Designing a minibinder against methylenetetrahydrofolate reductase

A proline at the start of a helix, close to an exposed strand edge, marks this site on methylenetetrahydrofolate reductase from Fusobacteriales, an enzyme of folate metabolism.

Target sequence, possibly a single domain: MKNKVEAGTDFLTSQMFFDNDIFIKFKEKAEKLDIKVPLVAGIMPVTNAKQIKRIIELSKCSVPQKLDKLLEKYGDNPESMKKAGIMYASEQIIELLAYGIKGIHIYTMNKPEIAKEIMKNIEFAR

Starting binder, 66 residues: GNYTIDEMKQFLSSVTVEVEANGTYFEIEADDPDADLEEFSEEEIIELFNSFRELFDEVREMFERQ

The binder's second strand pairs with the target's backbone from Lys102 to Thr108. Its second helix covers the proline, target Pro112, and runs past target Lys116 and Met119. All structures here come from modelling, and the effects on binding are predicted from them, not measured. Each step makes substitutions in the incumbent, the best binder so far.

Step 1. In p.Phe52Tyr/p.Val59Ile, the original phenylalanine rests against target Thr108, Asn110 and Pro112, and the valine against Met119. The pair is expected to enhance affinity and is carried forward. Tyr52 keeps the ring's contacts and adds hydrogen bonds to target Thr108 and the Lys111 backbone, while Ile59 stays on Met119. A hydroxyl suited to a polar loop and fuller nonpolar packing could both contribute.

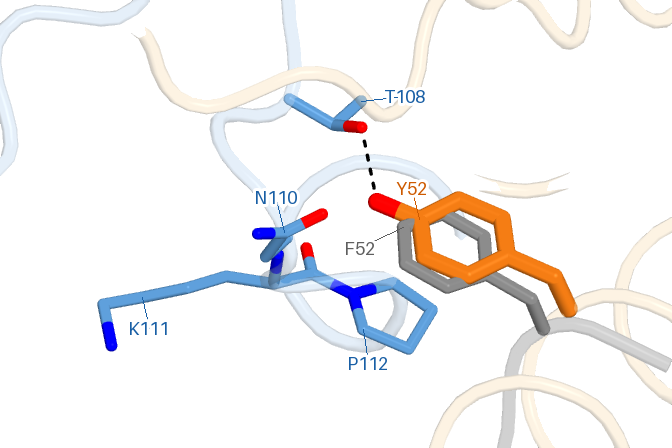
Binder p.Phe52Tyr, with the old side chain gray, the new one orange, and target Thr108, Asn110, Lys111 and Pro112 blue. Dashes in these pictures mark polar contacts in a single prediction; the text follows the consensus of the predictions, so the two can differ.

Step 2. The pair p.Ala30Ser/p.Leu55Ile replaces an alanine whose backbone bonds to target Met109 and Asn110, and a leucine lying on Pro112, Ala115 and Lys116. Computed binding goes down, and the incumbent stays. Ser30 loses those bonds, and Ile55 trades target Ala115 for Glu113. Either a loosened loop or a poorer helix fit could be responsible.

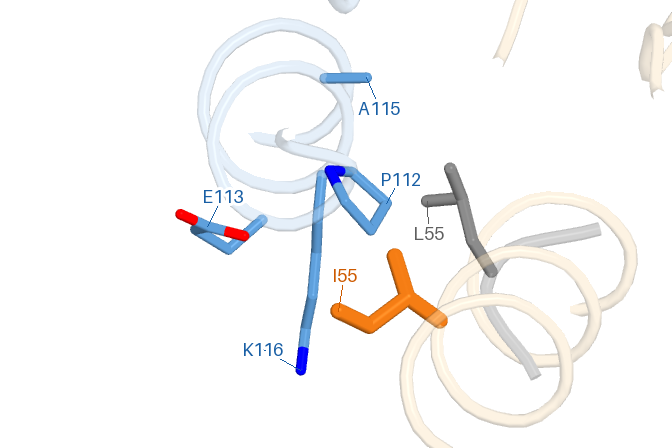
Binder p.Leu55Ile beside target Pro112, Glu113, Ala115 and Lys116.

Step 3. The substitution p.Gly23Met adds a side chain to a loop residue that only grazes target Lys102. The variant scores below the incumbent. Methionine makes the same marginal contact, so the interface offers no explanation; the loop may prefer glycine's backbone freedom.

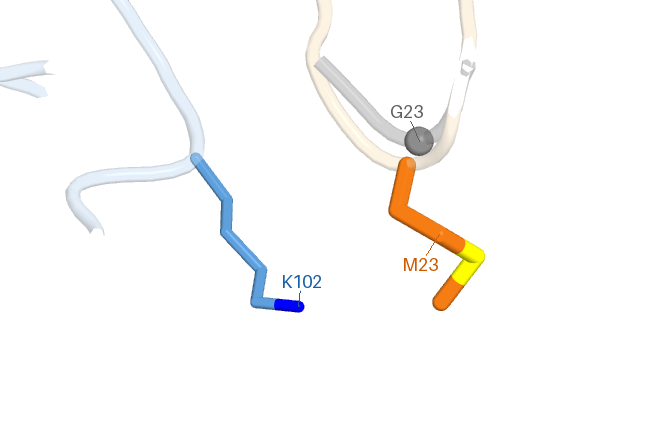
Binder p.Gly23Met near target Lys102.

Step 4. Before p.Tyr25Glu/p.Asp32Glu, the tyrosine touches target Val40 and pairs through its backbone with Lys102 and Ile104. The aspartate hydrogen-bonds to target Gln51 and meets Met109 and Asn110. The change is computed to be strongly unfavorable, and the binder can no longer be placed reliably. A charge beside a nonpolar surface is a plausible cause, though the longer side chain at binder position 32 may also matter.

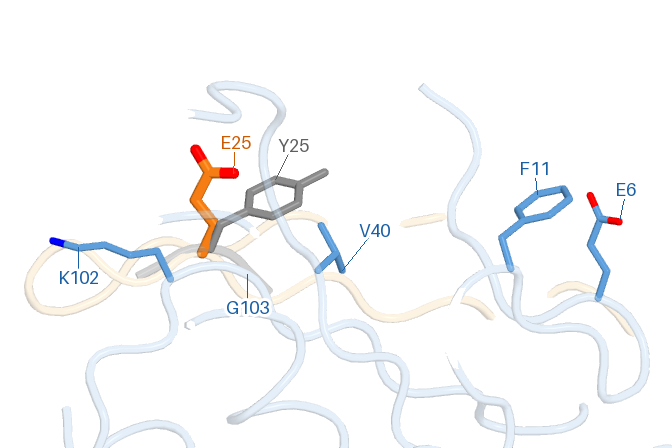
Binder p.Tyr25Glu with target Phe11, Val40, Lys102 and Gly103.

Step 5. In p.Asn22Gly/p.Thr24Leu/p.Glu27Leu, the outgoing asparagine brushes target Arg126, the threonine brushes Leu97 and Lys102, and the glutamate hydrogen-bonds to His105. Computed binding goes up, making this the incumbent. Leu27 retains the strand pairing and lies against target Phe11, Val40 and His105; Leu24 settles on target Lys102, and Gly22 has no lasting contact. Covering the hydrophobic patch with leucine probably helps, but the three effects are not separated.

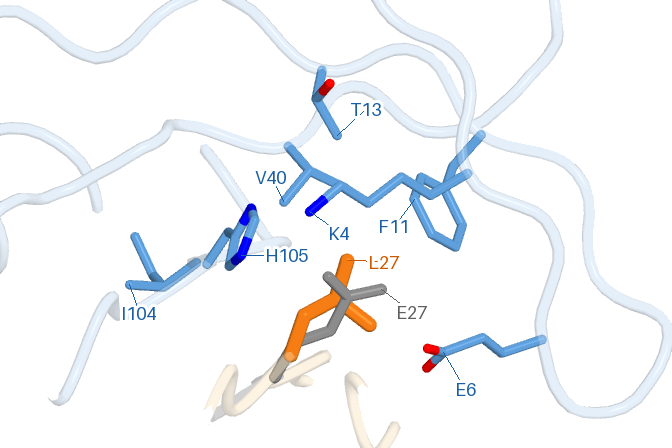
Binder p.Glu27Leu among target Phe11, Thr13, Val40, Ile104 and His105.

Step 6. With p.Met62Arg, a charged residue replaces a methionine that contacts target Met119, Lys120 and Glu123 and makes a backbone hydrogen bond to Arg126. This is expected to enhance affinity and is kept. Arg62 preserves the packing and forms a salt bridge with target Glu123. That attraction apparently outweighs the nearby positive charge of target Lys120 and the loss of the Arg126 bond.

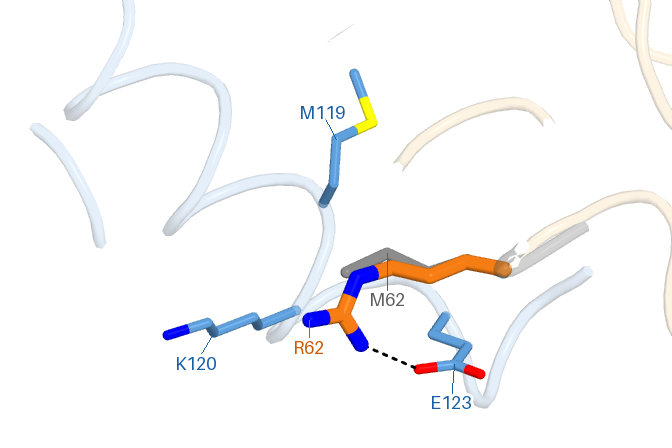
Binder p.Met62Arg beside target Met119, Lys120 and Glu123.

Step 7. The pair p.Tyr25Ile/p.Asp31Pro replaces a tyrosine now lying on target Phe11, Lys102 and Gly103, and an aspartate at the fringe of Met109 and Asn110. It scores above the incumbent and takes its place. Ile25 keeps the backbone pairing and contacts target Phe11 and Pro38, while Pro31 remains peripheral. Isoleucine suits strands and nonpolar neighbors, and proline may stiffen the loop; either could account for the gain.

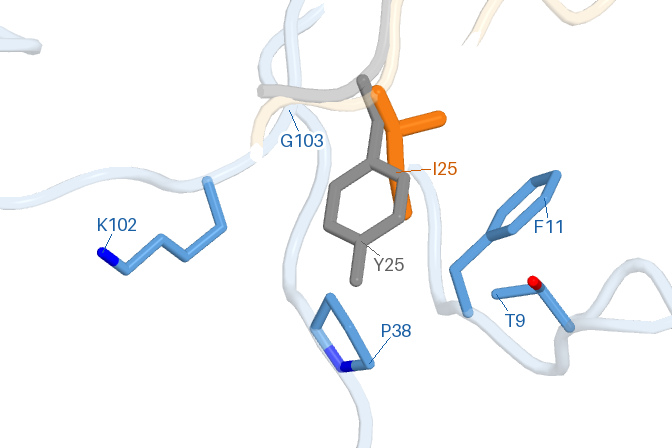
Binder p.Tyr25Ile with target Phe11, Pro38, Lys102 and Gly103.

Step 8. Two glutamates change in p.Glu18Phe/p.Glu54Asp: the first skims target Thr9 and Phe11, and the second forms a salt bridge with Lys116. Computed binding is about level, so neither substitution is kept. Phe18 sits against target Thr9 and Phe11, while the shorter Asp54 hardly reaches target Lys116. The effects may cancel, or both may be small.

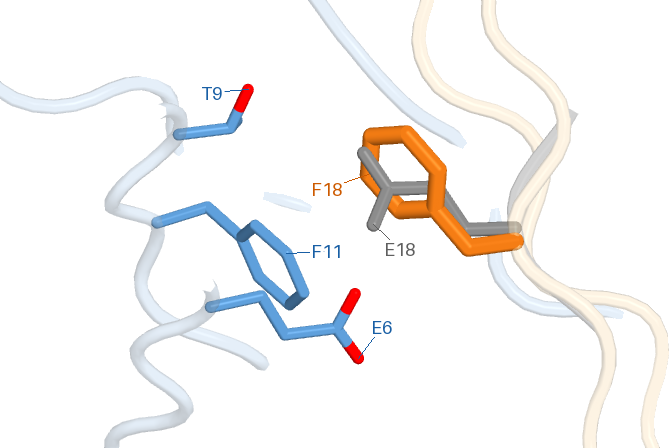
Binder p.Glu18Phe near target Glu6, Thr9 and Phe11.

Step 9. In p.Glu18Phe/p.Ser51Ala, the same phenylalanine accompanies replacement of a serine that touches target Pro112 and hydrogen-bonds to Lys116. The pair is expected to reduce affinity. Phe18 meets target Phe11, and Ala51 still touches target Pro112 but cannot make the hydrogen bond, which is the likelier source of the loss.

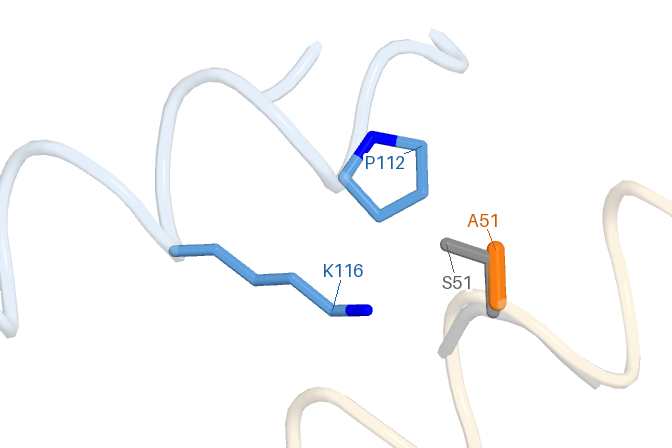
Binder p.Ser51Ala beside target Pro112 and Lys116.

Step 10. The set p.Ser14Lys/p.Glu42Asp/p.Ser51Ala alters that serine again, along with two residues that have no stable target contact. It scores below the incumbent. Lys14 and Asp42 stay clear of the target, and Ala51 lacks the bond to target Lys116. Binder Leu12 and Ala30 also lose backbone hydrogen bonds to target Asn110, although Ala30 gains one with Met109. Suspicion falls on the alanine shared with step 9.

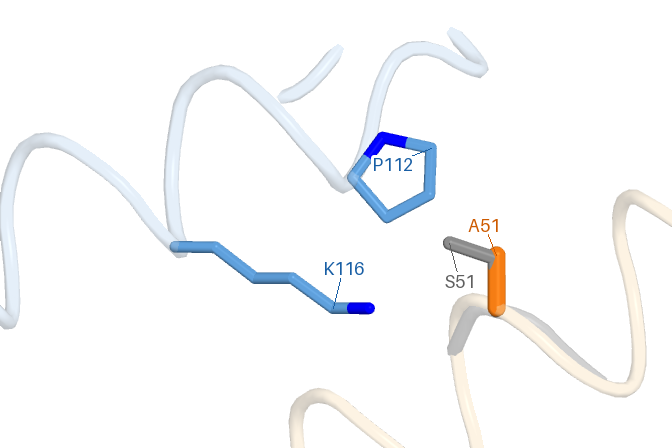
Binder p.Ser51Ala with target Pro112 and Lys116.

Step 11. Of the residues replaced in p.Gly1Gln/p.Val19Ile/p.Ala35Val, only the alanine approaches the target, lightly touching Asn110. Predicted affinity is essentially unchanged, and the incumbent stands. Val35 is just as marginal and the other two find no partner, which probably explains the indifference.

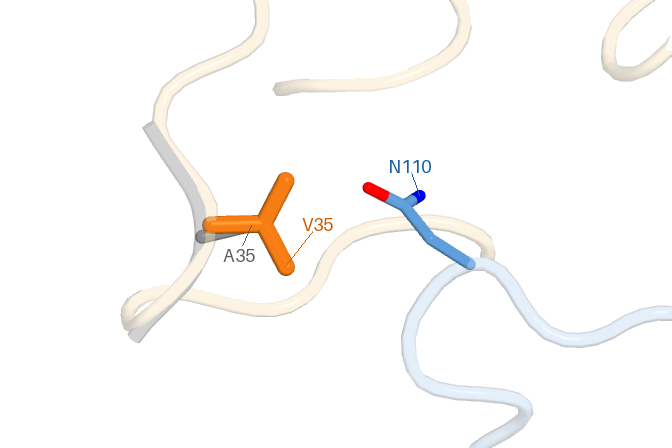
Binder p.Ala35Val near target Asn110.

Step 12. On its own, p.Ser51Ala removes the hydroxyl that bonds to target Lys116 beside Pro112. It is computed to be unfavorable. Packing on Pro112 survives, but the bond disappears and the backbone changes around target Asn110 seen in step 10 recur. This substitution is thus sufficient for a loss, and the hydroxyl may help seat the binder as well as hold the lysine.

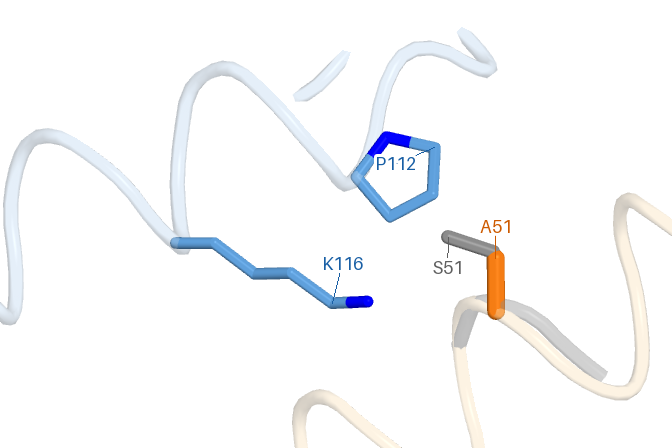
Target Pro112 and Lys116 around binder p.Ser51Ala.

Step 13. The pair p.Ser51Tyr/p.Leu55Gln changes the same serine and the leucine covering target Pro112, Ala115 and Lys116. Computed binding goes down sharply, and no dependable bound arrangement emerges. Tyrosine may be too bulky for the serine's space, and glutamine may be too polar for the surface formed by the target's proline and alanine.

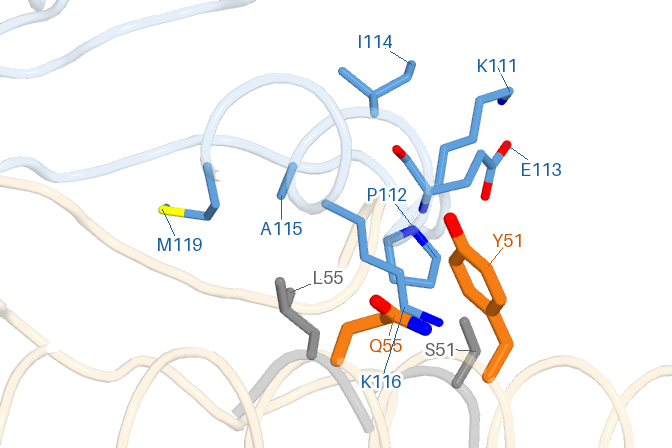
Binder p.Ser51Tyr/p.Leu55Gln laid onto the earlier design's pose, with target Pro112, Ala115, Lys116 and Met119.

Step 14. In p.Phe40Met/p.Glu54Asp, the phenylalanine has no regular target contact, and the glutamate pairs with target Lys116. The variant scores about even with the incumbent and is set aside. Met40 remains off the interface, and Asp54 again gives up the salt bridge. Together with step 8, this suggests that the bridge contributes little.

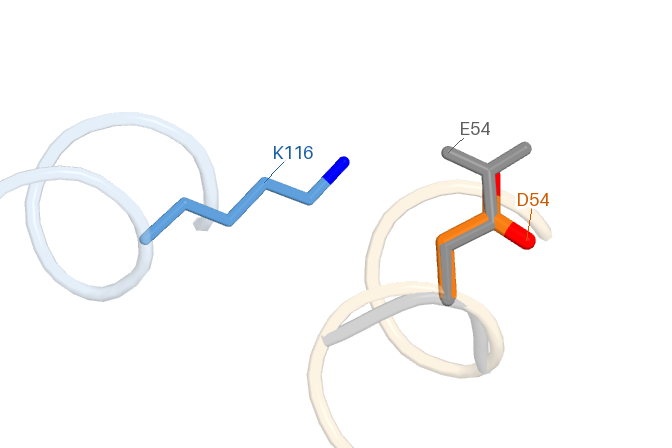
Binder p.Glu54Asp beside target Lys116.

Step 15. The substitution p.Ser41Thr adds a methyl group to a loop residue away from the target. It is computed to be neutral and is not retained. Thr41 likewise makes no lasting contact, so the methyl presumably has nothing on the target to act on.

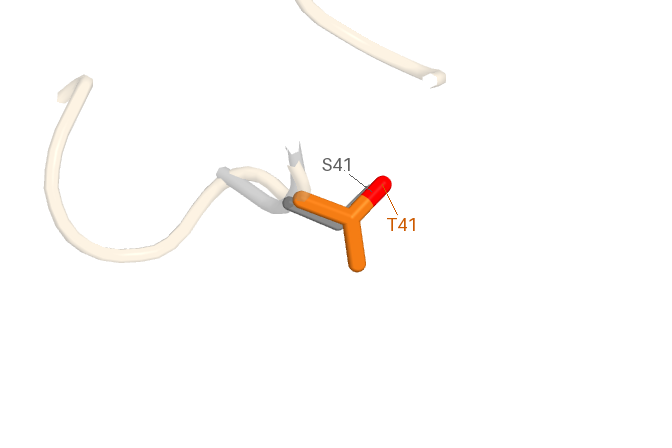
Binder p.Ser41Thr, with no target residue close enough to draw.

Step 16. With p.Ile59Val/p.Glu64Ser, the isoleucine on target Met119 reverts to valine, and a glutamate that grazes Arg126 is replaced. The pair is expected to reduce affinity greatly. Val59 still meets target Met119 and Ser64 has no steady partner, while binder Ser51 loses its bond to target Lys116, and binder Leu12 and Ala30 lose bonds to Asn110. The smaller valine may let the helix shift, consistent with step 1, but neither step isolates it.

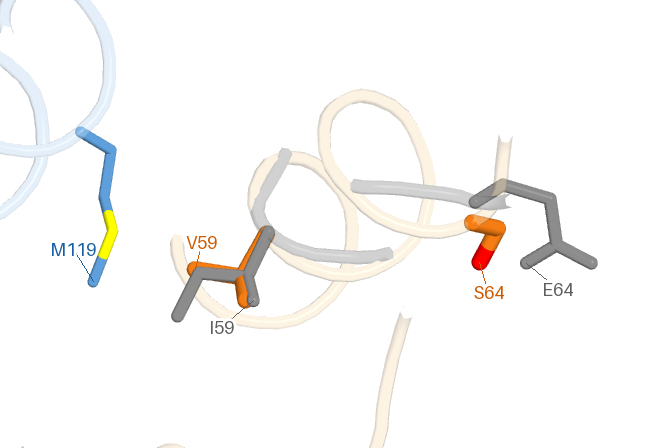
Binder p.Ile59Val/p.Glu64Ser with target Met119.

Step 17. Before p.Asp32Tyr/p.Leu48Met, the aspartate bonds to target Gln51 and contacts Met109 and Asn110, while the leucine lies on Asn110 and Pro112. The variant scores far below the incumbent. Tyr32 retains only target Asn110, Met48 loses steady contact, and binder Pro33 leaves target Met109. Backbone bonds to target Asn110 also go, suggesting that the hold on this whole loop loosens.

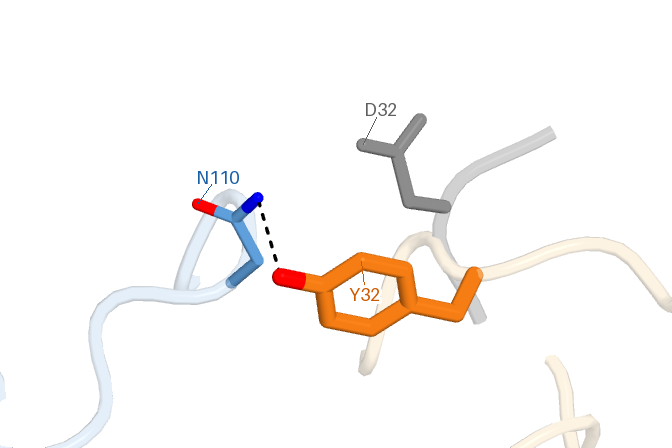
Binder p.Asp32Tyr near target Asn110, with the old binder laid onto the new pose.

Step 18. The pair p.Ile25Tyr/p.Ser51Asn replaces the isoleucine on target Phe11 and Pro38 and the serine bonded to Lys116. Computed binding goes down. Tyr25 contacts target Pro38, Lys102 and Gly103 but not Phe11, and Asn51, though polar, makes no bond to target Lys116. Either loss could explain the result, in keeping with steps 7 and 12.

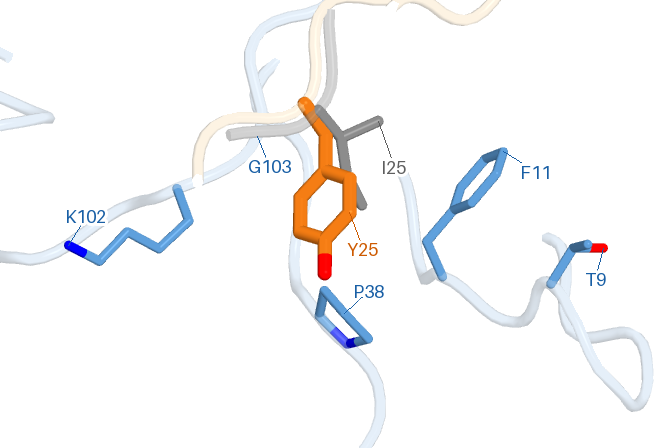
Binder p.Ile25Tyr with target Phe11, Pro38, Lys102 and Gly103.

The best design overall is the incumbent from step 7, carrying p.Asn22Gly/p.Thr24Leu/p.Tyr25Ile/p.Glu27Leu/p.Asp31Pro/p.Phe52Tyr/p.Val59Ile/p.Met62Arg. It scores far above the starting binder, and its interface is predicted with confidence.

Final sequence: GNYTIDEMKQFLSSVTVEVEAGGLIFLIEAPDPDADLEEFSEEEIIELFNSYRELFDEIRERFERQ

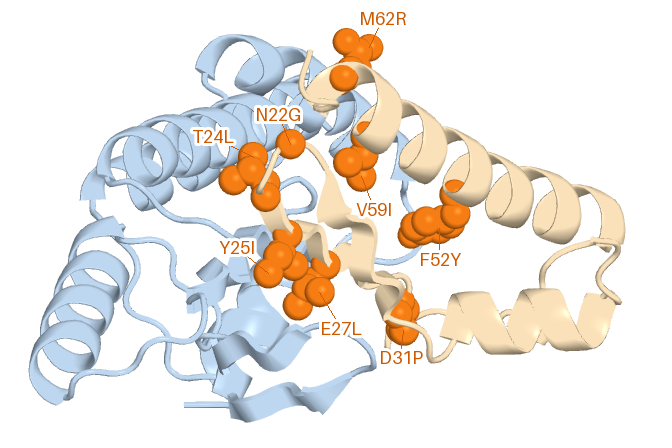
The final complex, with the target pale blue, the binder pale orange, and side chains that differ from the start as orange spheres.

The predictions favor a binder strand that pairs with target Lys102 through Thr108 and presents aliphatic side chains, Ile25 and Leu27, to target Phe11, Pro38 and Val40. Around the target's Thr108 to Pro112 segment, they favor packing combined with hydrogen bonds: binder Ala30 offers its backbone, Asp32 a short acid that reaches target Gln51, Leu48 a nonpolar surface, and Tyr52 a ring with a hydroxyl. Along the helix, the preferred binder has a small hydroxyl at 51 for target Lys116, leucine at 55 over target Pro112 and Ala115, isoleucine at 59 on target Met119, and arginine at 62 facing target Glu123. Of these preferences, only Ser51 and Arg62 rest on single substitutions; the rest are inferred from combinations.

The predictions argue against removing the binder's Ser51 hydroxyl or replacing its Gly23 with methionine. The largest computed losses come from paired substitutions that put a charge at 25 while lengthening Asp32, add bulk at 51 and polarity at 55, shorten Ile59 and Glu64, or replace Asp32 and Leu48 together. Changes confined to positions with little or no target contact bring no predicted gain.